The target is 7,8-dihydroneopterin aldolase from a member of the Bacteroidota.

Target sequence: MSRNPEQYPLVELRGMQFFAYHGCYEQERKVGNRFLVELKMRAEESQALVSDDISDALNYAQAYQVVAREMAVPSHLLEHVANRILTGLFASFPQLHWASITIEKLNPPLGGNVYSSAVTLERERGEGAE

Starting binder, 74 residues: SKEERREQARQQLKQIIEFDEQFKKDLEKAVEEMKAEGKDPKEVAKFYEEYRKFIEKQKLDGLREFFERVAKNQ

Folding the sequences together gives this model.
């Protein structure tokens, strides 16, 4: 019996920094930028809570590698990158019920002094299964 | 542990340096491409100066973030 997703443990990878070439402007794709990524996940880990067995737990290193892989492939829109990351995470982790990814572009080329522009995308397992 | 935090700090500083080096390499390449395309020298100079300042700001922001994190860990 599945529980309310908010009752699953929240697992986070915070402050992941990447140098990448995402952007709509040609110059952004030639001279890269710094990006900050935050990943939040809720997964059914009831066996890991009892067994203390790494094989029963969400593999943080594997989750990081999914993020890194997709961040290395340039896209015009951060929403597209976020979507690829979520798709990869749900394909990699059958126990994953929910995830939220935030991608921040630092010092975005907006003509003003803006610290970052960011996209947050979240997904529950089963969304878009149609 | 204190040793783990020291290693994390070393890696953060290394990343700041590596990103700065990558930015500069990319800028040099972009300038050479503009010259090869026959762009107006004034346009190339403007692009270079704008991105040089952008790169410098990114490095200073990274260093500020680093020192703020170190201060919190003290």
């Amino acid at each position: 019996m599945s529980r309310n997703p908010e009752q699953y443990p929240l697992v986070e990878l915070r402050g992941m920094q990447f140098f990448a070439y995402h952007g709509c402007y040609e110059q952004e794709r030639k001279v890269g930028n710094r990006f900050l990524v935050e990943l939040k996940m809720r997964a059914e880990e009831s066996q890991a809570l009892v067994s203390d067995d790494i094989s029963d737990a969400l593999n943080y290193a594997q989750a990081y590698q999914v993020v890194a892989r997709e961040m290395a492939v340039p896209s015009h829109l951060l929403e597209h990158v976020a979507n690829r990351i979520l798709t990869g995470l749900f394909a990699s982790f059958p126990q994953l019920h929910w995830a939220s990814i935030t991608i921040e572009k630092l010092n975005p080329p907006l003509g003003g002094n803006v610290y970052s522009s960011a996209v947050t995308l979240e997904r529950e397992r089963g969304e878009g299964a149609e | 542990s204190k040793e783990e935090r020291r290693e994390q700090a070393r890696q953060q500083l290394k990343q700041i340096i590596e990103f700065d080096e990558q930015f500069k390499k990319d800028l040099e390449k972009a300038v050479e491409e503009m010259k090869a395309e026959g762009k107006d020298p004034k346009e190339v100079a403007k692009f270079y100066e704008e991105y040089r300042k952008f790169i410098e700001k990114q490095k200073l922001d990274g260093l500020r973030e680093f020192f703020e994190r170190v201060a919190k860990n003290q």

Nothing here was measured in a laboratory: the structures are computed, and each change was judged by how well a structure prediction model rated the resulting interface.

Each step altered one binder residue in the incumbent, and the starting design was the first incumbent. Step 1 was Gln58Asp, in the binder's second helix. Gln58 hydrogen-bonded to the target's Asn33, Arg34 and Asn107 and to the backbone of Leu106, and it also rested against Asn107. Aspartate is shorter and swaps a neutral amide for a negative charge. Computed against the incumbent, Gln58Asp was strongly negative for binding, so Gln58 stayed. The model could not place the variant reliably, so there are no new contacts to read. A likely reason is the loss of the amide, which had served several polar partners at once.

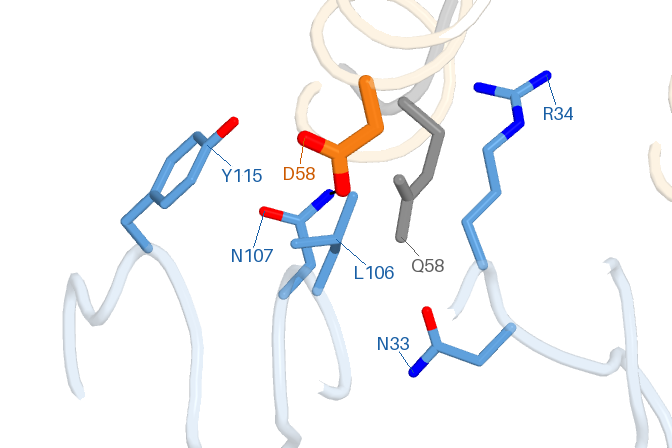
Close-up of Gln58Asp with the target's Asn33, Arg34, Leu106, Asn107 and Tyr115; the old side chain is gray, the new one orange and the target's residues blue. Here and below, any dashes link polar atoms that lie close in one sampled model; some don't hold up in repeat predictions, and the text doesn't count them.

Step 2 was Gln22Phe, in the first helix. Gln22 lay against the target's Phe19 and hydrogen-bonded to its Tyr21. Phenylalanine offers a ring to the first of these but nothing polar to the second. Binding after Gln22Phe was predicted to be far worse than that of the incumbent, which was kept. Again the model gave no trustworthy placement. The missing hydrogen-bonding group may be to blame, though without a reliable structure that remains a guess.

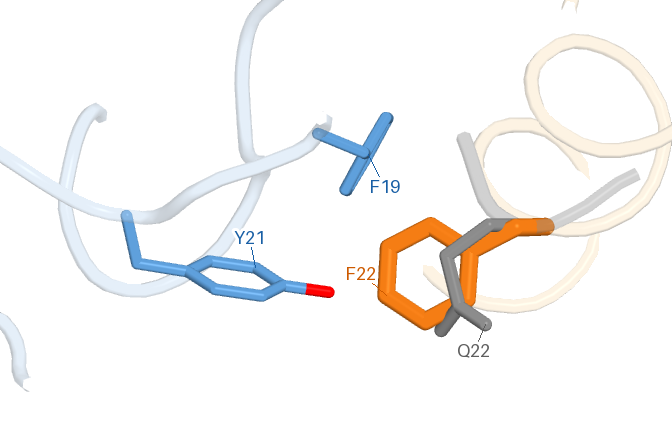
Close-up of Gln22Phe, laid onto the earlier design's pose, with the target's Phe19 and Tyr21.

Step 3 was Phe54Arg, in the second helix. Phe54 only grazed the target's Gly32, Asn33 and Asn107. Arginine is longer, flexible and positively charged. The interface after Phe54Arg was modelled as plausibly less stable, and the change was not carried forward. Arg54 did find partners: its side chain hydrogen-bonded to the backbone of Asn107 and touched Pro109. Elsewhere, however, the binder's Gln22 lost its hydrogen bond to Tyr21, Lys57 its contact with Asn107, and Gln58 its hydrogen bond to Arg34. The new bond probably did not make up for the lost aromatic ring and these other contacts.

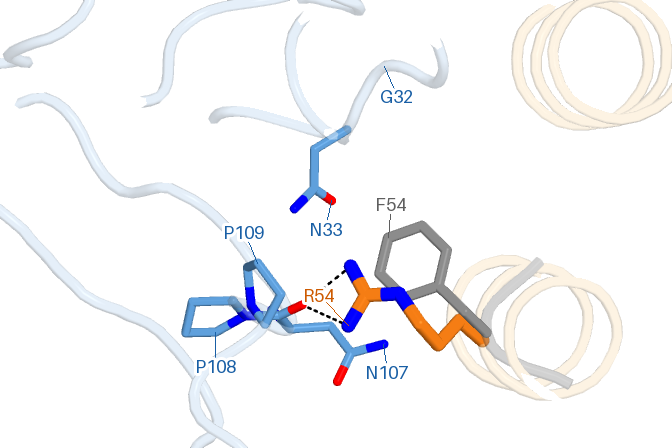
Close-up of Phe54Arg with the target's Gly32, Asn33, Asn107, Pro108 and Pro109.

Step 4 was Asp26Phe, in the first helix. Asp26 hydrogen-bonded to the target's Tyr21 and sat against both Tyr21 and Val31. Phenylalanine is much larger and cannot hydrogen-bond through its side chain. Computed against the incumbent, Asp26Phe was strongly negative for binding, and Asp26 was retained. The variant had no dependable predicted placement. The simplest inference is that this position needs a polar group for Tyr21, even with nonpolar surface close by.

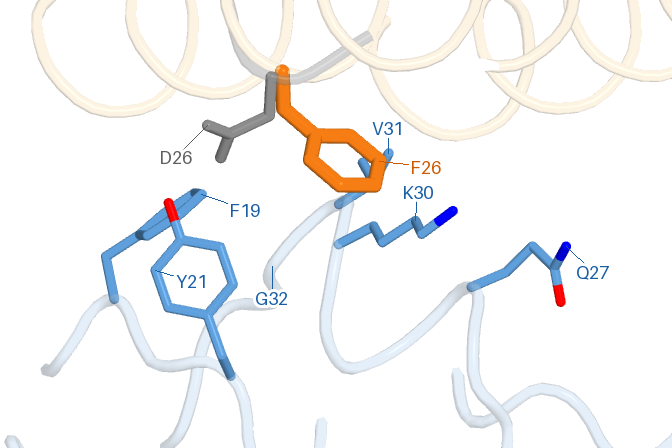
Close-up of Asp26Phe, laid onto the earlier design's pose, with the target's Phe19, Tyr21, Gln27, Lys30, Val31 and Gly32.

Step 5 was Glu65Gln, in the second helix. Glu65 formed a salt bridge with the target's Arg34 and a hydrogen bond to Tyr115. Glutamine is almost the same size but carries no charge. Binding after Glu65Gln was predicted to be worse than that of the incumbent, which stood. Gln65 kept the hydrogen bond to Tyr115 but had no salt bridge, and the binder's Lys57 also lost its hydrogen bond to Asn107. With size nearly constant, the missing negative charge opposite Arg34 is the likely cause.

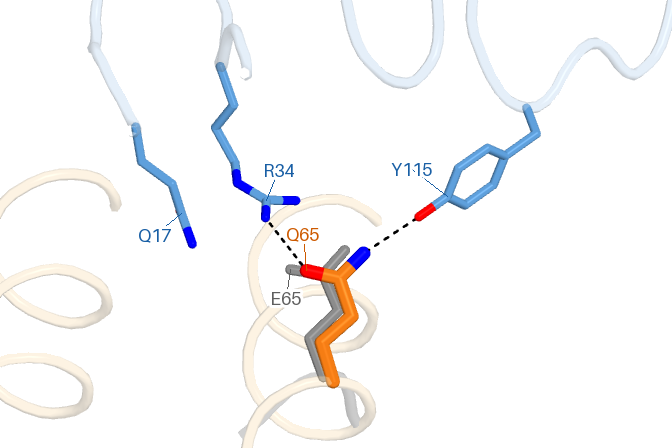
Close-up of Glu65Gln with the target's Gln17, Arg34 and Tyr115.

Step 6 returned to the second helix with Gln58Tyr. In the incumbent, Gln58 still had its hydrogen bonds to the target's Asn33, Arg34, Asn107 and the backbone of Leu106. Tyrosine keeps some polarity, in a hydroxyl at the end of a bulky ring. The interface after Gln58Tyr was modelled as plausibly far less stable, so the glutamine remained. No reliable placement came out of the prediction. As with aspartate, the amide was gone, and a single hydroxyl probably could not replace it.

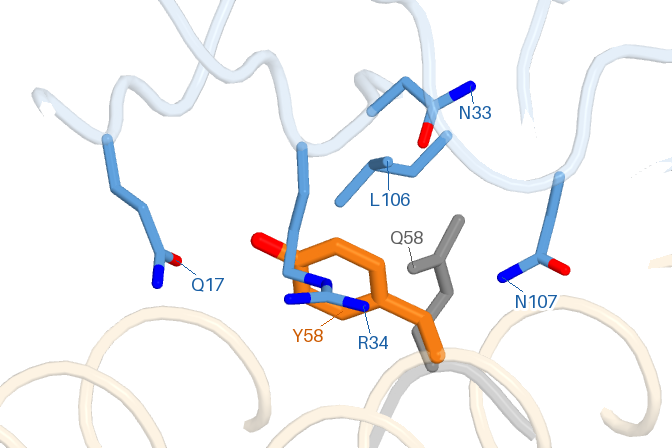
Close-up of Gln58Tyr, laid onto the earlier design's pose, with the target's Gln17, Asn33, Arg34, Leu106 and Asn107.

Step 7 was Gln22Glu, in the first helix, where Gln22 met the target's Phe19 and hydrogen-bonded to Tyr21. Glutamate has nearly the same shape as glutamine but adds a negative charge. Computed against the incumbent, Gln22Glu was strongly negative for binding, and it was set aside. The model could not settle on a placement. Since size hardly changed, the added charge is the likely problem; beside an aromatic ring it would gain little in return for giving up water.

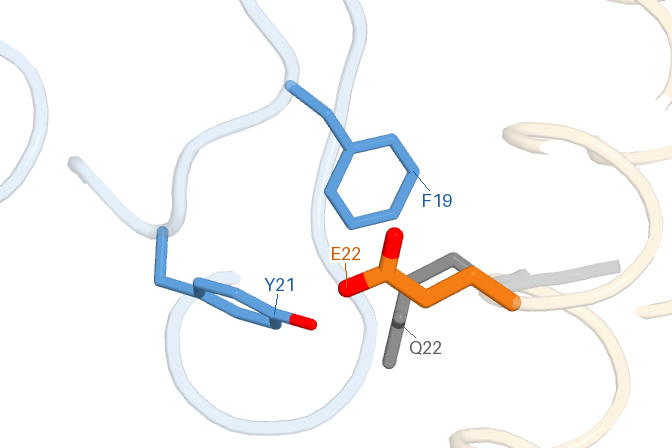
Close-up of Gln22Glu, laid onto the earlier design's pose, with the target's Phe19 and Tyr21.

Step 8 was Gly62Ala, in the second helix. Gly62, with no side chain, came only marginally close to the target's Arg34. Alanine adds one methyl group. Binding after Gly62Ala was predicted to be better than that of the incumbent, so this design became the new incumbent and Ala62 was carried forward. Ala62 now made proper contact with Arg34. The small added nonpolar surface probably helped, filling space without demanding much room.

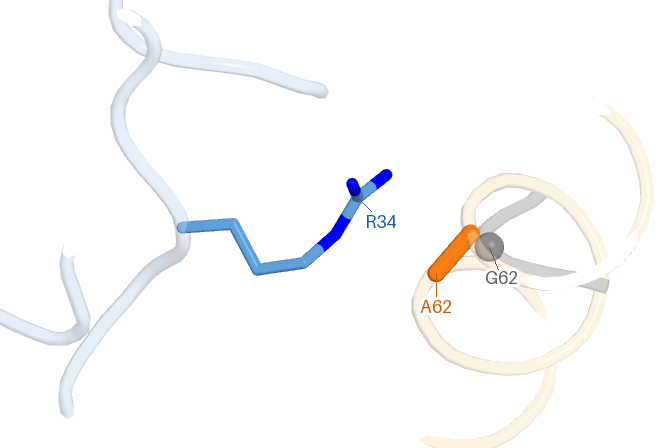
Close-up of Gly62Ala with the target's Arg34.

Step 9 was Phe54Met, in the second helix of the Ala62 design. Phe54 had only light contact with the target's Gly32, Asn33 and Asn107. Methionine is also nonpolar, but flexible and without a ring. The interface after Phe54Met was modelled as plausibly far less stable, and Phe54 was kept. Met54 skimmed Asn107 alone. The binder's Phe23 gained contact with Val31 but lost Arg34, Lys57 lost its contact with Asn107, and Gln58 its hydrogen bond to Arg34. Methionine and arginine both lack the ring, which may be what this position needs.

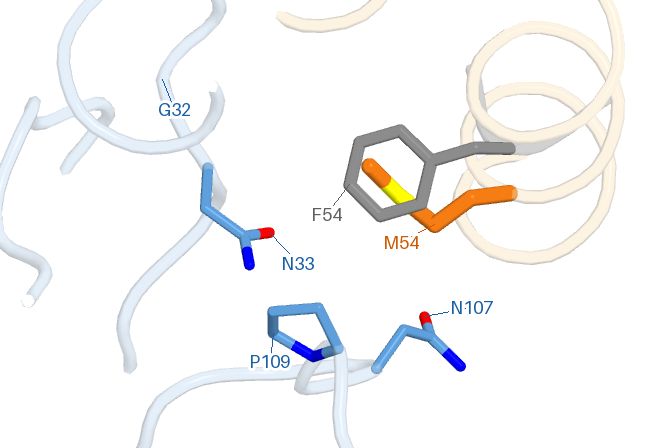
Close-up of Phe54Met in the Ala62 design, with the target's Gly32, Asn33, Asn107 and Pro109.

Step 10 was Phe19Trp, in the first helix. The binder's Phe19 sat against the target's Gln17, Phe18, Phe19 and Arg34. Tryptophan is a larger aromatic residue. Computed against the incumbent, Phe19Trp was positive for binding, and Trp19 was carried forward alongside Ala62. Trp19 touched the same four target residues, while the binder's Phe54 gained firmer contact with Asn33. A broader aromatic surface over the same patch is a reasonable explanation.

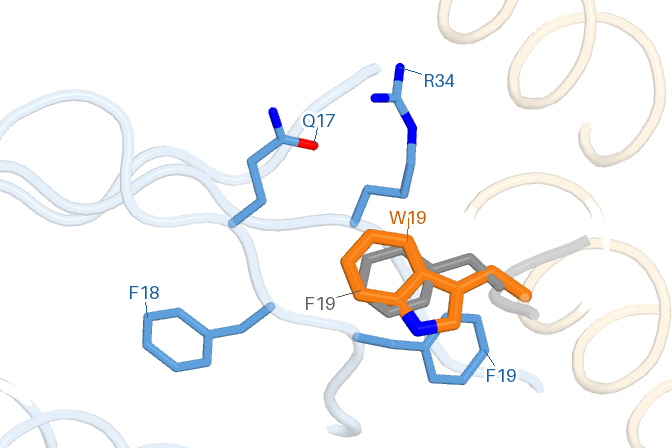
Close-up of Phe19Trp with the target's Gln17, Phe18, Phe19 and Arg34.

Step 11 tried Phe54Met again, now with Trp19 and Ala62 both present. Phe54 by this point lay firmly against the target's Asn33 and Asn107. Binding after Phe54Met was predicted to be worse than that of the incumbent, so the phenylalanine stayed. Met54 kept only a faint touch on Asn107. There were gains elsewhere: Phe23 reached Gly32, Asp26 hydrogen-bonded to the backbone of Gly32, and Lys57 hydrogen-bonded to Asn107. They did not offset the change, which again points to the lost ring.

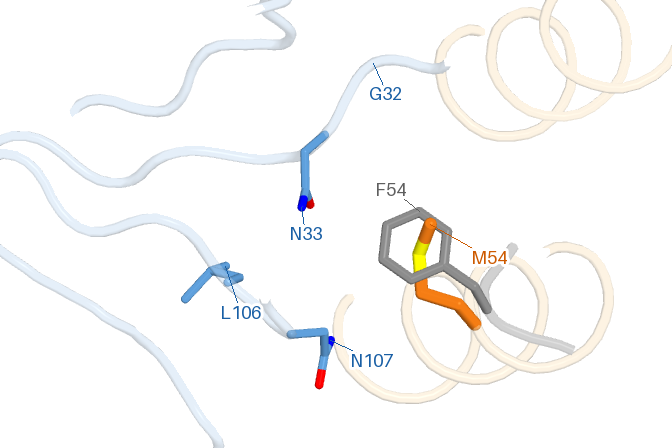
Close-up of Phe54Met in the Trp19 and Ala62 design, with the target's Gly32, Asn33, Leu106 and Asn107.

Step 12 was Glu33Tyr, in the first helix. Glu33 formed a salt bridge with the target's Lys30. Tyrosine offers a ring and a hydroxyl but no negative charge. The interface after Glu33Tyr was modelled as plausibly far less stable, and Glu33 held its place. The variant's placement was too uncertain to interpret. The loss of a charge opposite to that of Lys30 is the probable reason.

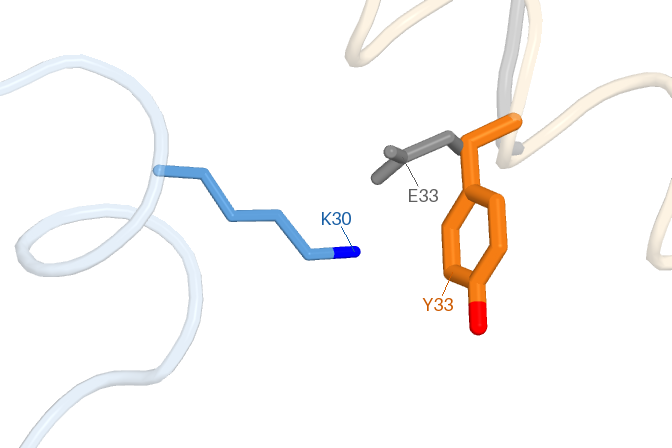
Close-up of Glu33Tyr, laid onto the earlier design's pose, with the target's Lys30.

Step 13 was Phe23Gly, in the first helix. The binder's Phe23 was in contact with the target's Phe19, Asn33 and Arg34. Glycine removes the whole side chain. Computed against the incumbent, Phe23Gly was flat for binding, and the incumbent was left unchanged. Gly23 came only loosely near Phe19 and Val31. Asp26 gained a hydrogen bond to the backbone of Gly32, but Gln58 lost its bonds to Arg34, Asn107 and the backbone of Leu106. So many losses would suggest a weaker interface; the contacts do not explain the level result.

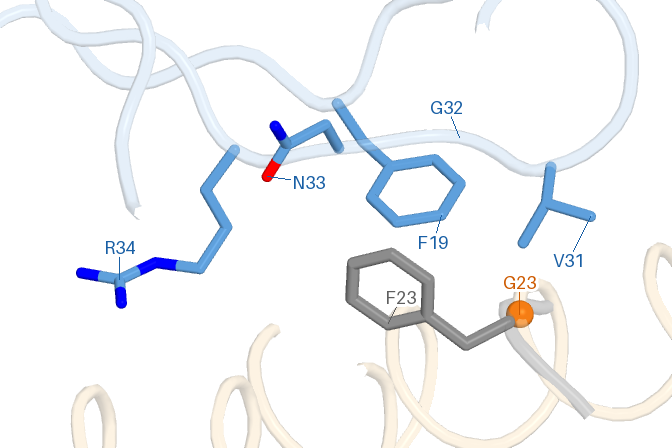
Close-up of Phe23Gly with the target's Phe19, Val31, Gly32, Asn33 and Arg34.

Step 14 was Glu33Trp, at the position that paired with the target's Lys30 through a salt bridge. Tryptophan brings a large aromatic surface and no charge. Binding after Glu33Trp was predicted to be worse than that of the incumbent, so it was not adopted. Trp33 lay against the target's Glu26 and Lys30, and the binder's Phe23 gained contact with Val31 and Gly32. More contact evidently did not compensate, and the lost salt bridge is the likely reason.

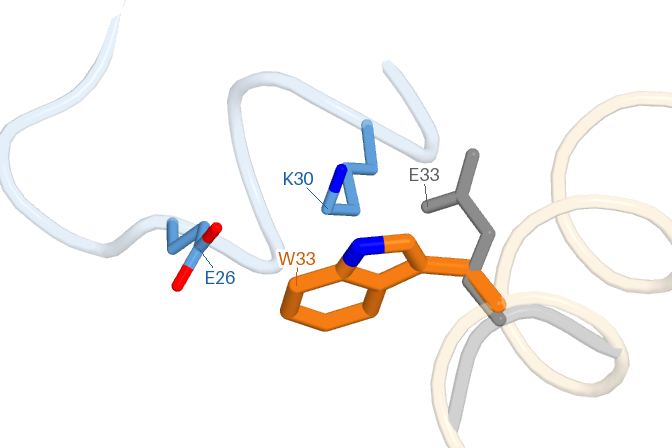
Close-up of Glu33Trp with the target's Glu26 and Lys30.

Step 15 was Asp26Leu, in the first helix. Asp26 hydrogen-bonded to the target's Tyr21 and touched Tyr21 and Val31. Leucine is nonpolar and smaller than the phenylalanine tried earlier. The interface after Asp26Leu was modelled as plausibly less stable, and Asp26 remained. Leu26 touched Phe19, Tyr21 and Val31, Gln22 gained a hydrogen bond to Tyr21, and Phe23 gained contact with Val31. Even so, residue 26 had lost its own hydrogen bond, which probably mattered more.

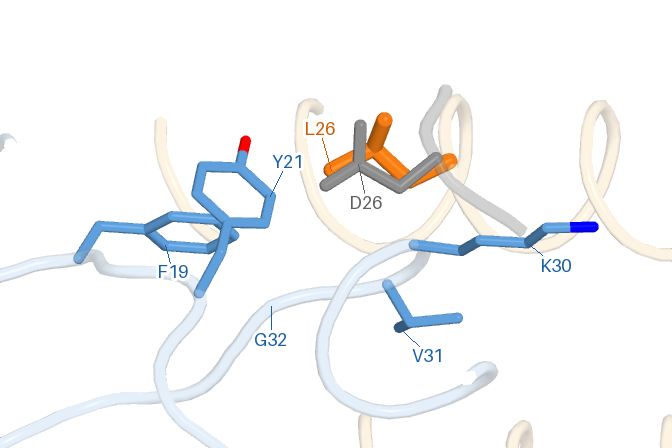
Close-up of Asp26Leu with the target's Phe19, Tyr21, Lys30, Val31 and Gly32.

Step 16 was Glu33Phe, once more replacing the glutamate that formed a salt bridge with the target's Lys30. Phenylalanine is aromatic and wholly nonpolar. Computed against the incumbent, Glu33Phe was strongly negative for binding, and the glutamate was kept. The model offered no placement worth interpreting. The result fits the same inference as for tyrosine and tryptophan: a ring does not stand in for the negative charge.

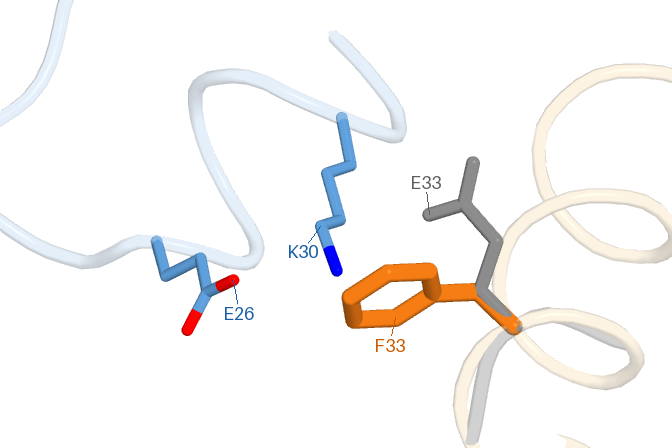
Close-up of Glu33Phe, laid onto the earlier design's pose, with the target's Glu26 and Lys30.

Step 17 was Arg69Lys, near the end of the second helix. Arg69 made only a passing contact with the target's Gln17. Lysine keeps the positive charge on a different end group. Binding after Arg69Lys was predicted to be on par with that of the incumbent, which was left as it was. Lys69 had no lasting contact with the target. Little was there to lose, which probably explains the small effect.

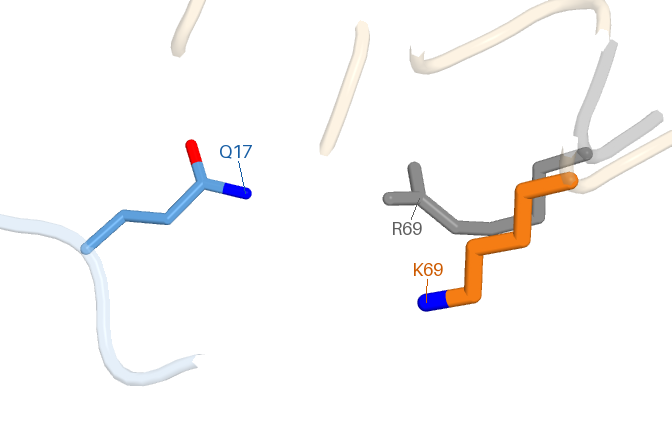
Close-up of Arg69Lys with the target's Gln17.

Step 18 was Phe23Val, in the first helix. Phe23 touched the target's Phe19, Asn33 and Arg34. Valine is nonpolar but much smaller. The interface after Phe23Val was modelled as plausibly less stable, and the change was dropped. Val23 touched only Phe19. Asp26 gained a hydrogen bond to the backbone of Gly32, and Tyr51 exchanged Gln27 for Pro108 and Pro109. Lys57 lost contact with Asn107, and Gln58 its hydrogen bond to Arg34. Lost side-chain size cannot be the whole reason, because glycine, smaller still, came out level.

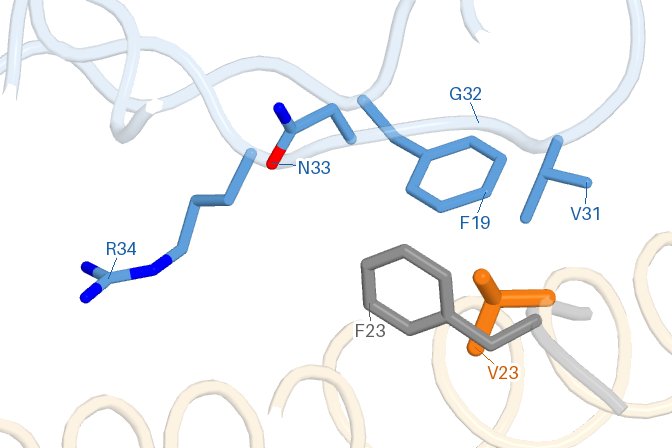
Close-up of Phe23Val with the target's Phe19, Val31, Gly32, Asn33 and Arg34.

Step 19 was Asp26Asn, in the first helix. Asp26 still hydrogen-bonded to the target's Tyr21 and lay beside Tyr21 and Val31. Asparagine is about the same size and stays polar, but is neutral. Computed against the incumbent, Asp26Asn was positive for binding, and it became part of the new incumbent. Asn26 kept the earlier contacts, and its side chain added a hydrogen bond to the backbone of Val31. Phe23 gained contact with Val31 and Gly32, and Lys57 a hydrogen bond to Asn107. A neutral amide that keeps its bond to Tyr21 and gains another is the likely advantage.

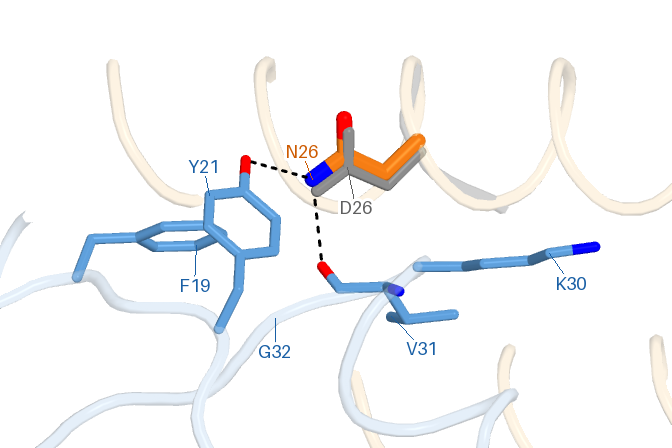
Close-up of Asp26Asn with the target's Phe19, Tyr21, Lys30, Val31 and Gly32.

The best design overall was therefore the one carrying Phe19Trp/Asp26Asn/Gly62Ala, predicted to bind far better than the starting design. Whether it binds in reality is unknown.

Best design: SKEERREQARQQLKQIIEWDEQFKKNLEKAVEEMKAEGKDPKEVAKFYEEYRKFIEKQKLDALREFFERVAKNQ

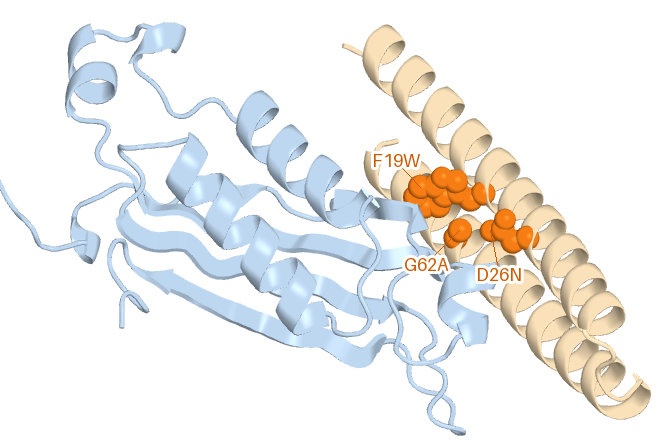
The whole final complex, with the target in pale blue, the binder in pale orange and the side chains that differ from the start as orange spheres.

What this target wants, as far as the predictions go, is a polar and charged framework with aromatic surface set into it. On the binder's second helix, they favor glutamine at 58, facing the target's Asn33, Arg34, Asn107 and the backbone of Leu106; neither a shorter acid nor a bulky tyrosine served. They favor glutamate at 65, opposite Arg34, though only one replacement was tried. At 54 they favor phenylalanine over arginine or methionine, and at 62 a small alanine over glycine.

On the first helix, the predictions favor a broad aromatic residue at 19, against Gln17, Phe18, Phe19 and Arg34 of the target. At 22 they favor neutral, polar glutamine over a ring or a charge. At 26 they favor a compact polar side chain that can hydrogen-bond to Tyr21, with asparagine ahead of aspartate and both ahead of phenylalanine and leucine. At 33 they favor a negative charge facing Lys30, and all three aromatic replacements were predicted to be worse.

Two positions teach caution. At 23, glycine came out level and valine worse, so phenylalanine's contacts there do not prove it essential. At 69, where contact was slight, exchanging one positive residue for another changed little. The predictions advise against trading a paired charge or a well-used amide for extra nonpolar surface, and against counting contacts as though each were worth the same.